Substitutions in a minibinder against a bacterial UPF0033 domain protein

The target is a bacterial UPF0033 domain-containing protein.

Target sequence: METKNLDILGQACPACLLVALREINENRDKLKTGDIEIVIRTDHRDATRTIPDSARAMGYAVDIKRIDTYYEITIGKRK

Starting minibinder sequence: SNMKFRKEGDIYIYEFEDEDGITVYIHFKIHDYEDEDGEEKQMVVGWVRTNEDVYAYAFVGVNKEVPITEEMLKKEAIEIFKELTQ

A model of the two together, with the target as the first chain:
């Protein structure tokens, strides 16, 4: 399984969401098979809501955890 | 084009059937967010699904005329379907 790290610290919405969606789209085949996870680092509060809500609505598994001064959003296999 | 509409929770779904009988589902989800100036705005996330694929498509409805309406989403869905089947 591959891990793709995306650093969007300091990026506000809507840019934060657009960048996340582009990565999901570019990796959709590997997400579908579970061969990749996308890990997104953000410190913007709206991103910690909008990105998980959108990815879950698309059917992806999403986990969020706090890492000191930022959050990690992990997007994994579509069910 | 042969279009059907339904809403599942807060997801708008526009269903189209192409000439080959393939069904295309165009989804939208509206998000509220706060811009850099502290003003409340809306944006739209869109994605397309067929039998085997999810295709992420982000539509940002940052305009002077909030809120985003169903008629705006329907118009966008028709345009997306045309682009997919051109």

Every structure and effect on binding described here is a computed prediction, presumably a sensible guess but never a measurement.

The first mutant, M43Y+V54L, is a far poorer predicted binder than the starting design, which remains the baseline. Binder Met43, on strand 4, originally rests against target Cys13, Pro14 and Leu17, while binder Val54, on strand 5, leans on target Arg78. The mutant cannot be placed reliably on the target. A rigid aromatic ring may fit less well than flexible methionine, but either substitution could be responsible.

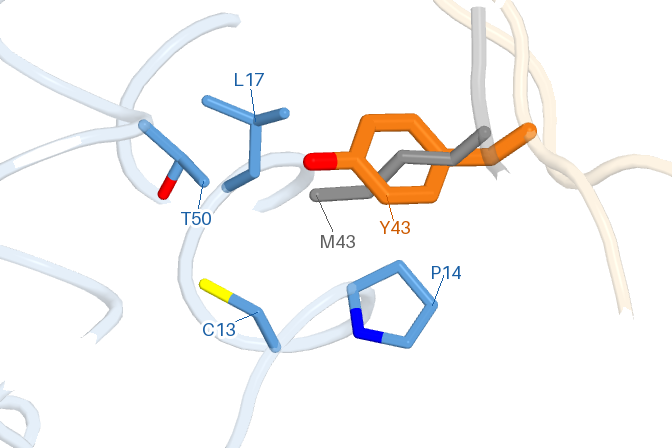
M43Y beside target Cys13, Pro14, Leu17 and Thr50, with the old side chain gray, the new one orange and target residues blue. Only one of the repeated predictions is pictured each time, with dashes for its possible hydrogen bonds; only those that persist from model to model count as bonds in the text.

With V54P, predicted affinity falls steeply. Proline only grazes target Met58 and Arg78, and the binder shifts. New contacts form, but the hydrogen bonds from binder His31 to target Ser54 and from the binder Glu34 backbone to target Asp46 disappear. Proline lacks an amide hydrogen and restricts the backbone, so it plausibly distorts strand 5.

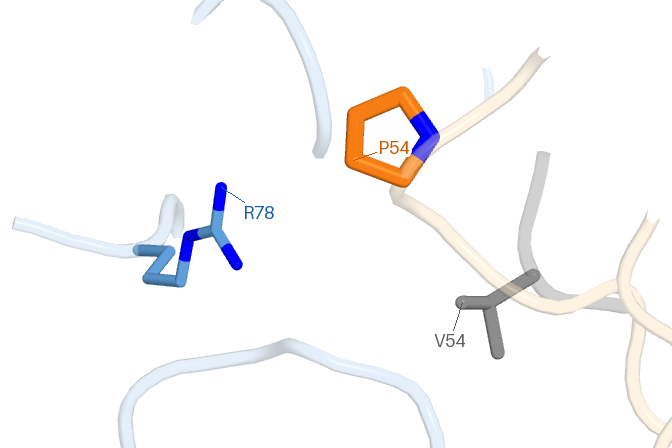
V54P near target Arg78, with the old binder laid onto the new pose.

E52D is predicted to be advantageous and becomes the baseline. In this binder loop, glutamate offers only a backbone hydrogen bond to target Lys32. Aspartate keeps that bond, adds one to target Arg78, lies against Lys32 and forms salt bridges with both. The charge is unchanged, so the likely benefit is geometric: a side chain shorter by one methylene holds its carboxylate where these basic residues can reach it.

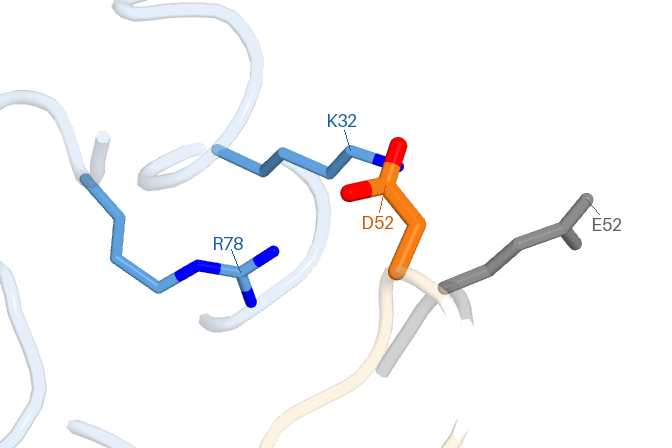
E52D with target Lys32 and Arg78.

Y14F+D52E is predicted to be tolerated, with no clear gain, and is not kept. Binder position 14, on strand 2, has no lasting target contact with either ring. The restored Glu52 loses the salt bridges but retains backbone hydrogen bonds to target Lys32 and Arg78. Those bonds may suffice, or Phe14 may compensate indirectly, so the salt bridges should not be assumed essential.

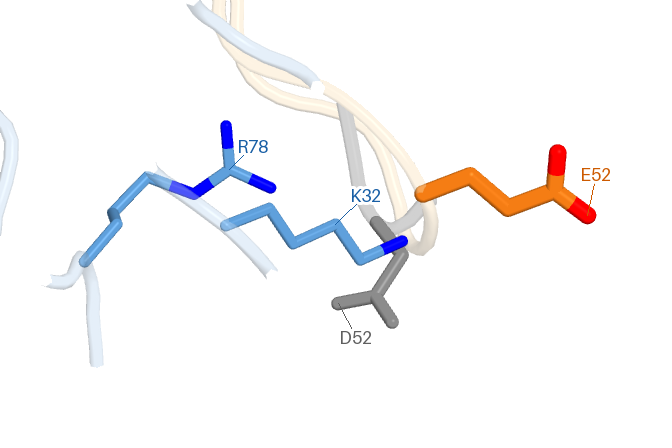
D52E with target Lys32 and Arg78.

V45W is predicted to be severely damaging. On binder strand 4, valine nestles against target Leu17 and Leu21. Tryptophan keeps Leu17 but reaches toward target Asp53, Ser54 and Ala57, while binder Lys29, His31 and Asp32 lose contacts with target Asp53, Ser54 and Arg49, respectively. The large indole seems to make its own contacts by crowding out those of neighboring strand 3.

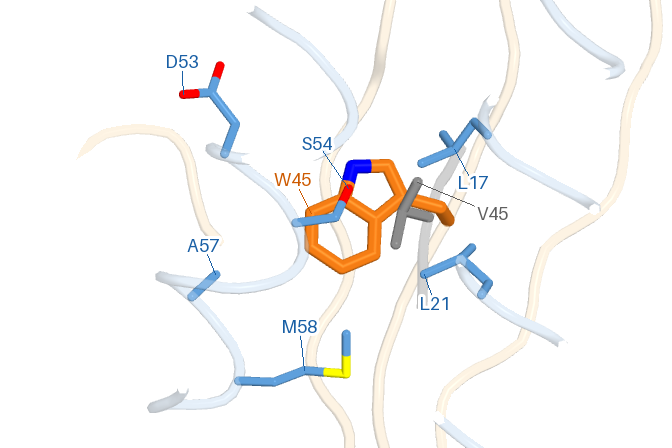
V45W among target Leu17, Leu21, Asp53, Ser54, Ala57 and Met58.

The V54W mutant underperforms the baseline in silico. Tryptophan gives up valine's contact with target Arg78 and merely brushes target Arg28. Farther off, binder Met43 gains contact with target Cys13, but binder Val60 leaves target Pro14. Compact, beta-branched valine suits a strand, and the extra hydrophobic surface of tryptophan apparently finds nowhere to bury itself.

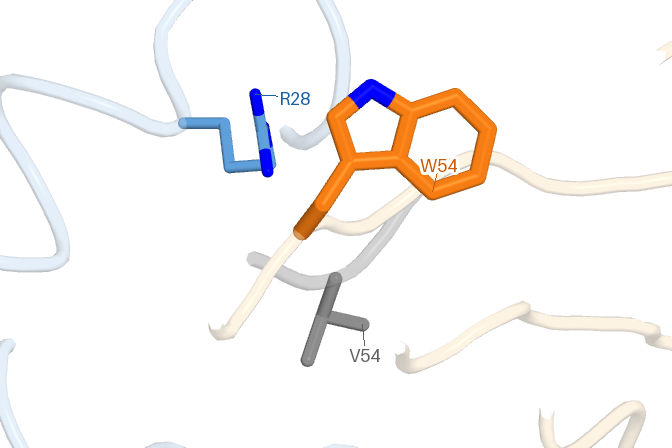
V54W near target Arg28, with the old binder laid onto the new pose.

Predicted affinity decreases sharply with M43K. The baseline methionine covers target Pro14 and Leu17, whereas the lysine mutant has no dependable bound arrangement. Lysine is similarly long and flexible, so the probable difficulty is its charge, which is costly to strip of water against a nonpolar patch.

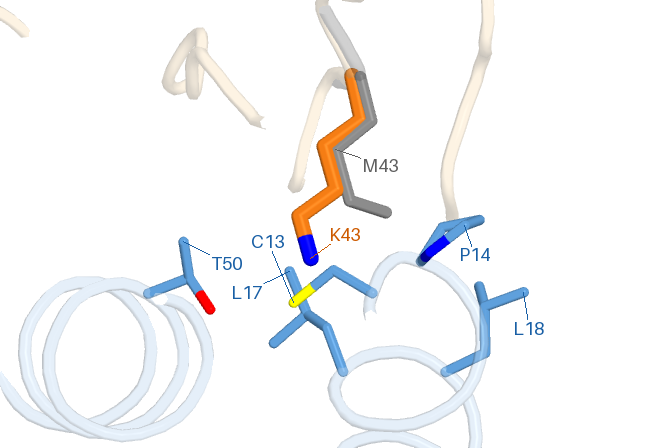
M43K laid onto the earlier design's pose, near target Cys13, Pro14, Leu17, Leu18 and Thr50.

E34K+D52Q gives a poorer predicted binder. On binder strand 3, Lys34 preserves the backbone hydrogen bond to target Asp46. Binder Gln52 keeps its backbone bonds to target Lys32 and Arg78, but trades the salt bridges for a hydrogen bond to Lys32. Losing the negative charge beside these basic residues is a reasonable explanation, although the charge reversal at position 34 may also contribute.

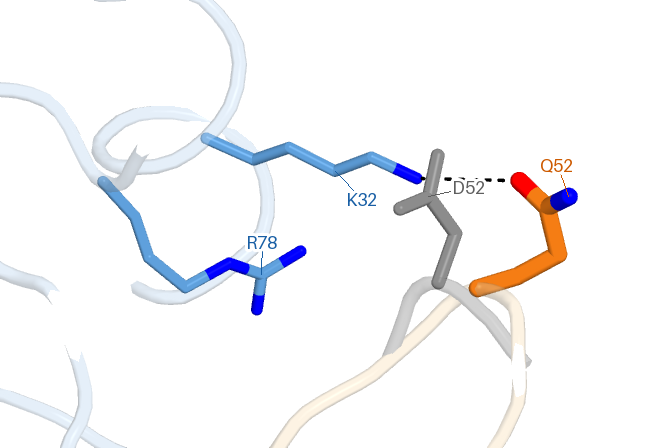
D52Q with target Lys32 and Arg78.

For Y33E, predicted affinity falls. The tyrosine on binder strand 3 lies against target Cys13 and Pro14, whereas glutamate only skims target Cys13, Arg49 and Thr50. The adjacent binder Glu34 also loses its backbone bond to target Asp46. Aromatic rings pair well with proline, and a carboxylate probably cannot replace that broad surface.

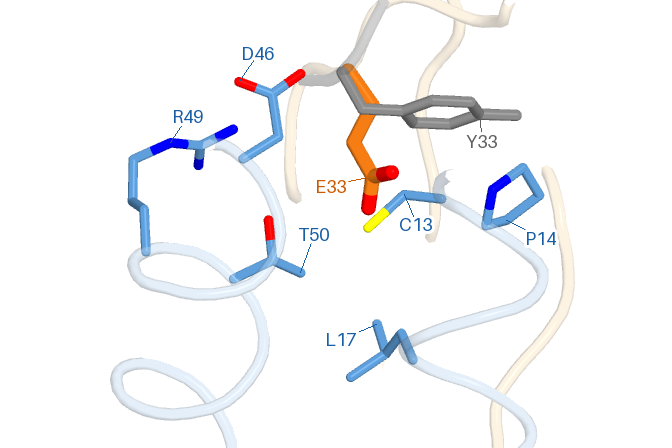
Y33E near target Cys13, Pro14, Asp46, Arg49 and Thr50.

E34I leaves predicted affinity about level, and the baseline keeps glutamate. Both binder residues make the same backbone hydrogen bond to target Asp46. A main-chain interaction can survive very different side chains, which probably explains why swapping an acid for a hydrocarbon matters so little here.

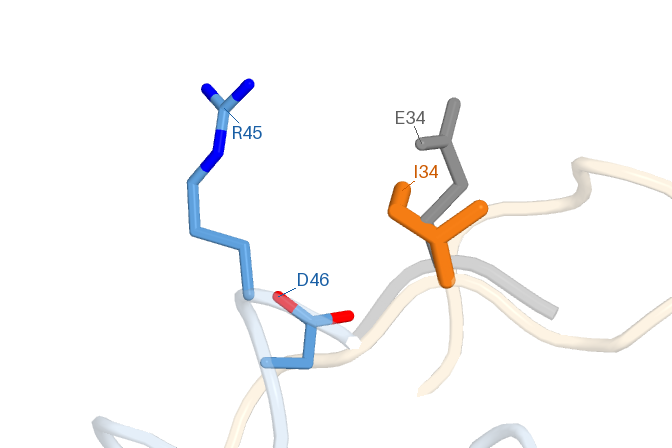
E34I beside target Arg45 and Asp46.

D52L underperforms badly in silico. Leucine in the binder loop retains only the backbone bond to target Lys32, losing the close fit against that residue, the salt bridges and the backbone bond to target Arg78. Taken with the glutamate and glutamine mutants, this suggests that the basic site favors an acid and is poorly served by a nonpolar group.

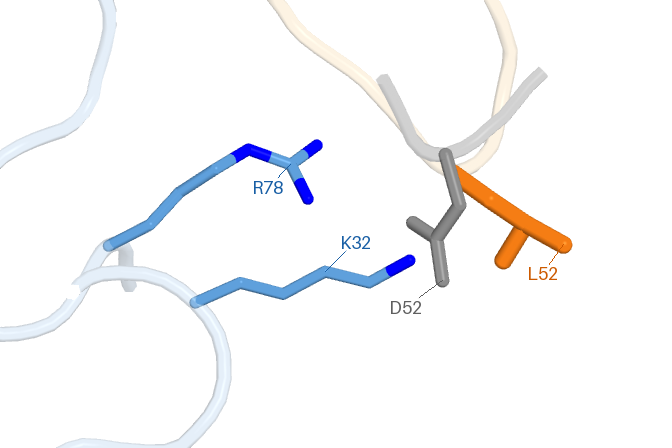
D52L with target Lys32 and Arg78.

D53Y makes a much poorer predicted binder. On strand 5, binder Asp53 forms a salt bridge with target Arg28, although it also sits near the similarly charged target Asp29. Tyrosine finds no stable partner, the binder moves, and binder Asp52 loses its salt bridge and backbone bond to target Arg78. Any relief from repulsion appears to be outweighed by these losses.

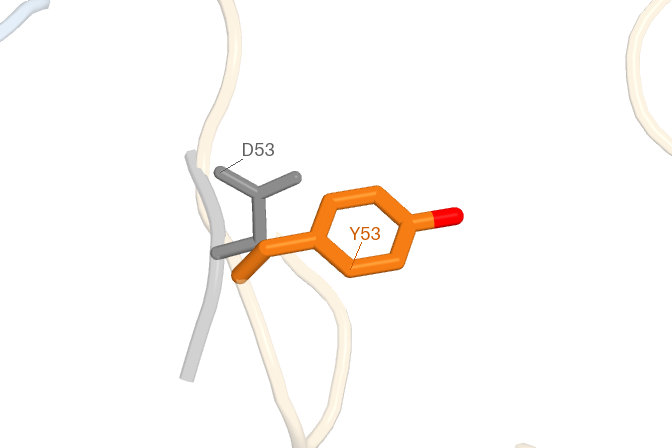
D53Y with the old binder laid onto the new pose and no target residue close enough to draw.

With I11W, predicted affinity decreases greatly. Isoleucine on binder strand 2 hardly reaches target Ala57, and tryptophan closes the gap. Strand 3 contacts then rearrange: binder Lys29 exchanges its packing against target Asp53 for a salt bridge, binder His31 switches its hydrogen bond from target Ser54 to target Arg49, and binder Glu34 releases target Asp46. Filling the gap seems to disturb a better arrangement nearby.

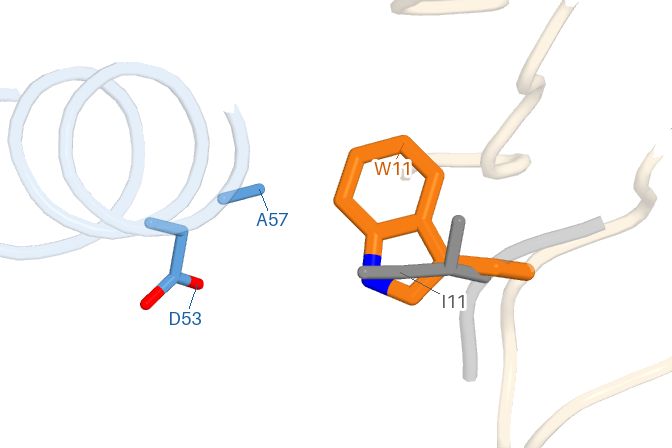
I11W near target Asp53 and Ala57.

V60I is predicted to be tolerated, but brings no clear benefit and is not adopted. On binder strand 5, both side chains sit against target Pro14 and Leu18. Isoleucine preserves the branching and hydrophobicity of valine, and the site appears to accept the extra carbon without rewarding it.

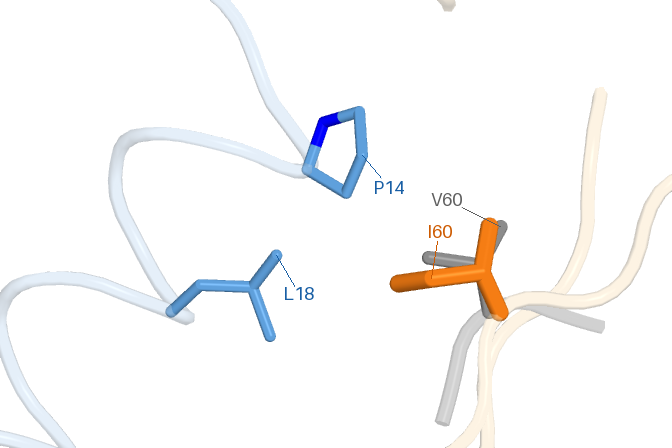
V60I with target Pro14 and Leu18.

Y57F+N63S outperforms the baseline in silico, and both substitutions are carried forward with E52D. Binder residue 57, on strand 5, makes only glancing contact with target Leu21, with or without its hydroxyl. Binder loop residue 63 has no persistent target contact in either form. Elsewhere, binder Tyr55 stops resting on target Arg28. These contacts do not explain the gain, and neither substitution can be credited alone.

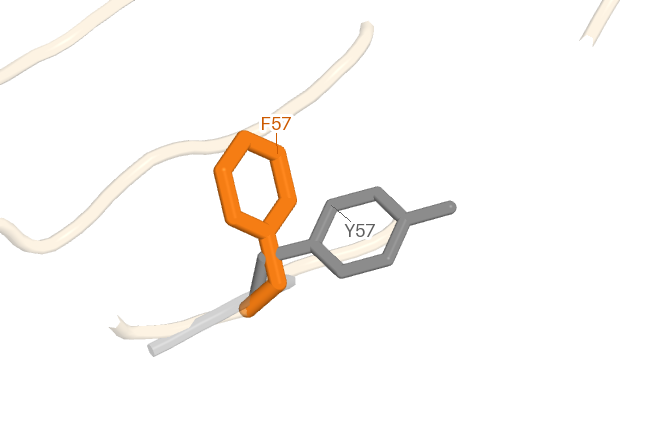
Y57F, with no target residue close enough to draw.

D53A is predicted to be strongly damaging relative to this new baseline. Alanine loses the salt bridge to target Arg28 and scarcely touches it. Binder Asp52 also loses its backbone bond to target Arg78, and binder Val54 slips off the same arginine. Since both a small and a large replacement fare badly, the missing carboxylate is a likelier cause than size.

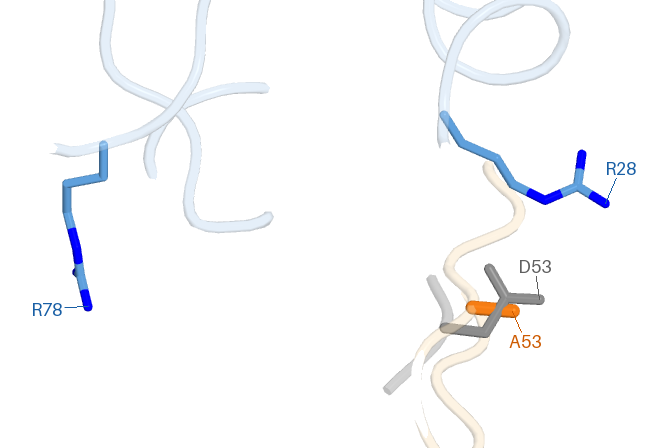
D53A with target Arg28 and Arg78.

Predicted affinity rises with P67E, which joins the baseline. Neither proline nor glutamate in this binder loop keeps contact with the target. Binder Met43 moves from target Pro14 to Thr50, and binder Val45 loses contact with target Leu21. An indirect effect through loop flexibility or charge is possible, but the contacts offer no clear explanation.

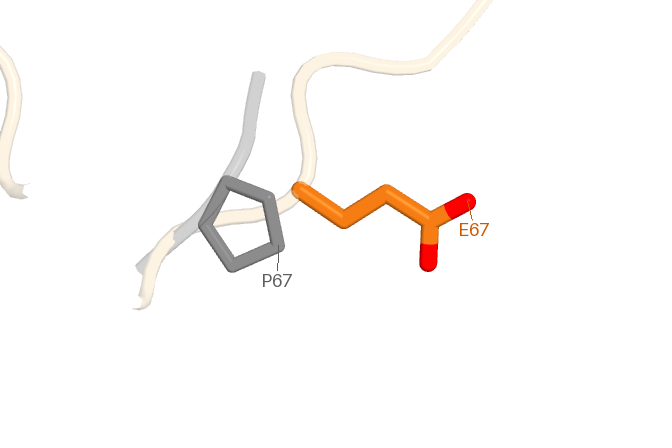
P67E, with no target residue near enough to be shown.

The best design overall carries E52D+Y57F+N63S+P67E. It is a far better predicted binder than the starting design, and its interface is modelled with confidence.

Final sequence: SNMKFRKEGDIYIYEFEDEDGITVYIHFKIHDYEDEDGEEKQMVVGWVRTNDDVYAFAFVGVSKEVEITEEMLKKEAIEIFKELTQ

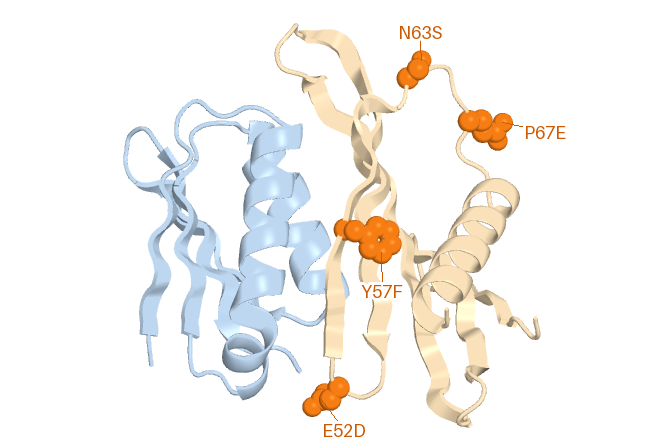
The final complex, with the target pale blue, the binder pale orange and side chains that differ from the start as orange spheres.

Against this target, the predictions favor a sheet that covers the nonpolar patch around target Cys13, Pro14, Leu17 and Leu18 without crowding it. On the binder, that means an aromatic Tyr33, a flexible and uncharged Met43, and valine or isoleucine at 60. Binder Trp47 lies against target Ala57 and Met58, His31 bonds to target Ser54, and Tyr55 and Ala56 engage target Asn25, although these positions are untested. Binder position 34 works through its backbone and has room for variation.

Near target Arg28, Lys32 and Arg78, the predictions favor acidic binder residues followed by a compact Val54. Aspartate is the best-supported choice at both 52 and 53, though of their salt bridges only that from Asp52 to target Arg78 persists in the final model. Binder Phe57 with Ser63, and Glu67, are also favored, for reasons the contacts leave open. The binder changes to avoid, by these predictions, are removing the acid at 52 or 53, putting charge at 33 or 43, placing proline at 54, and adding the bulk of tryptophan at 11, 45 or 54.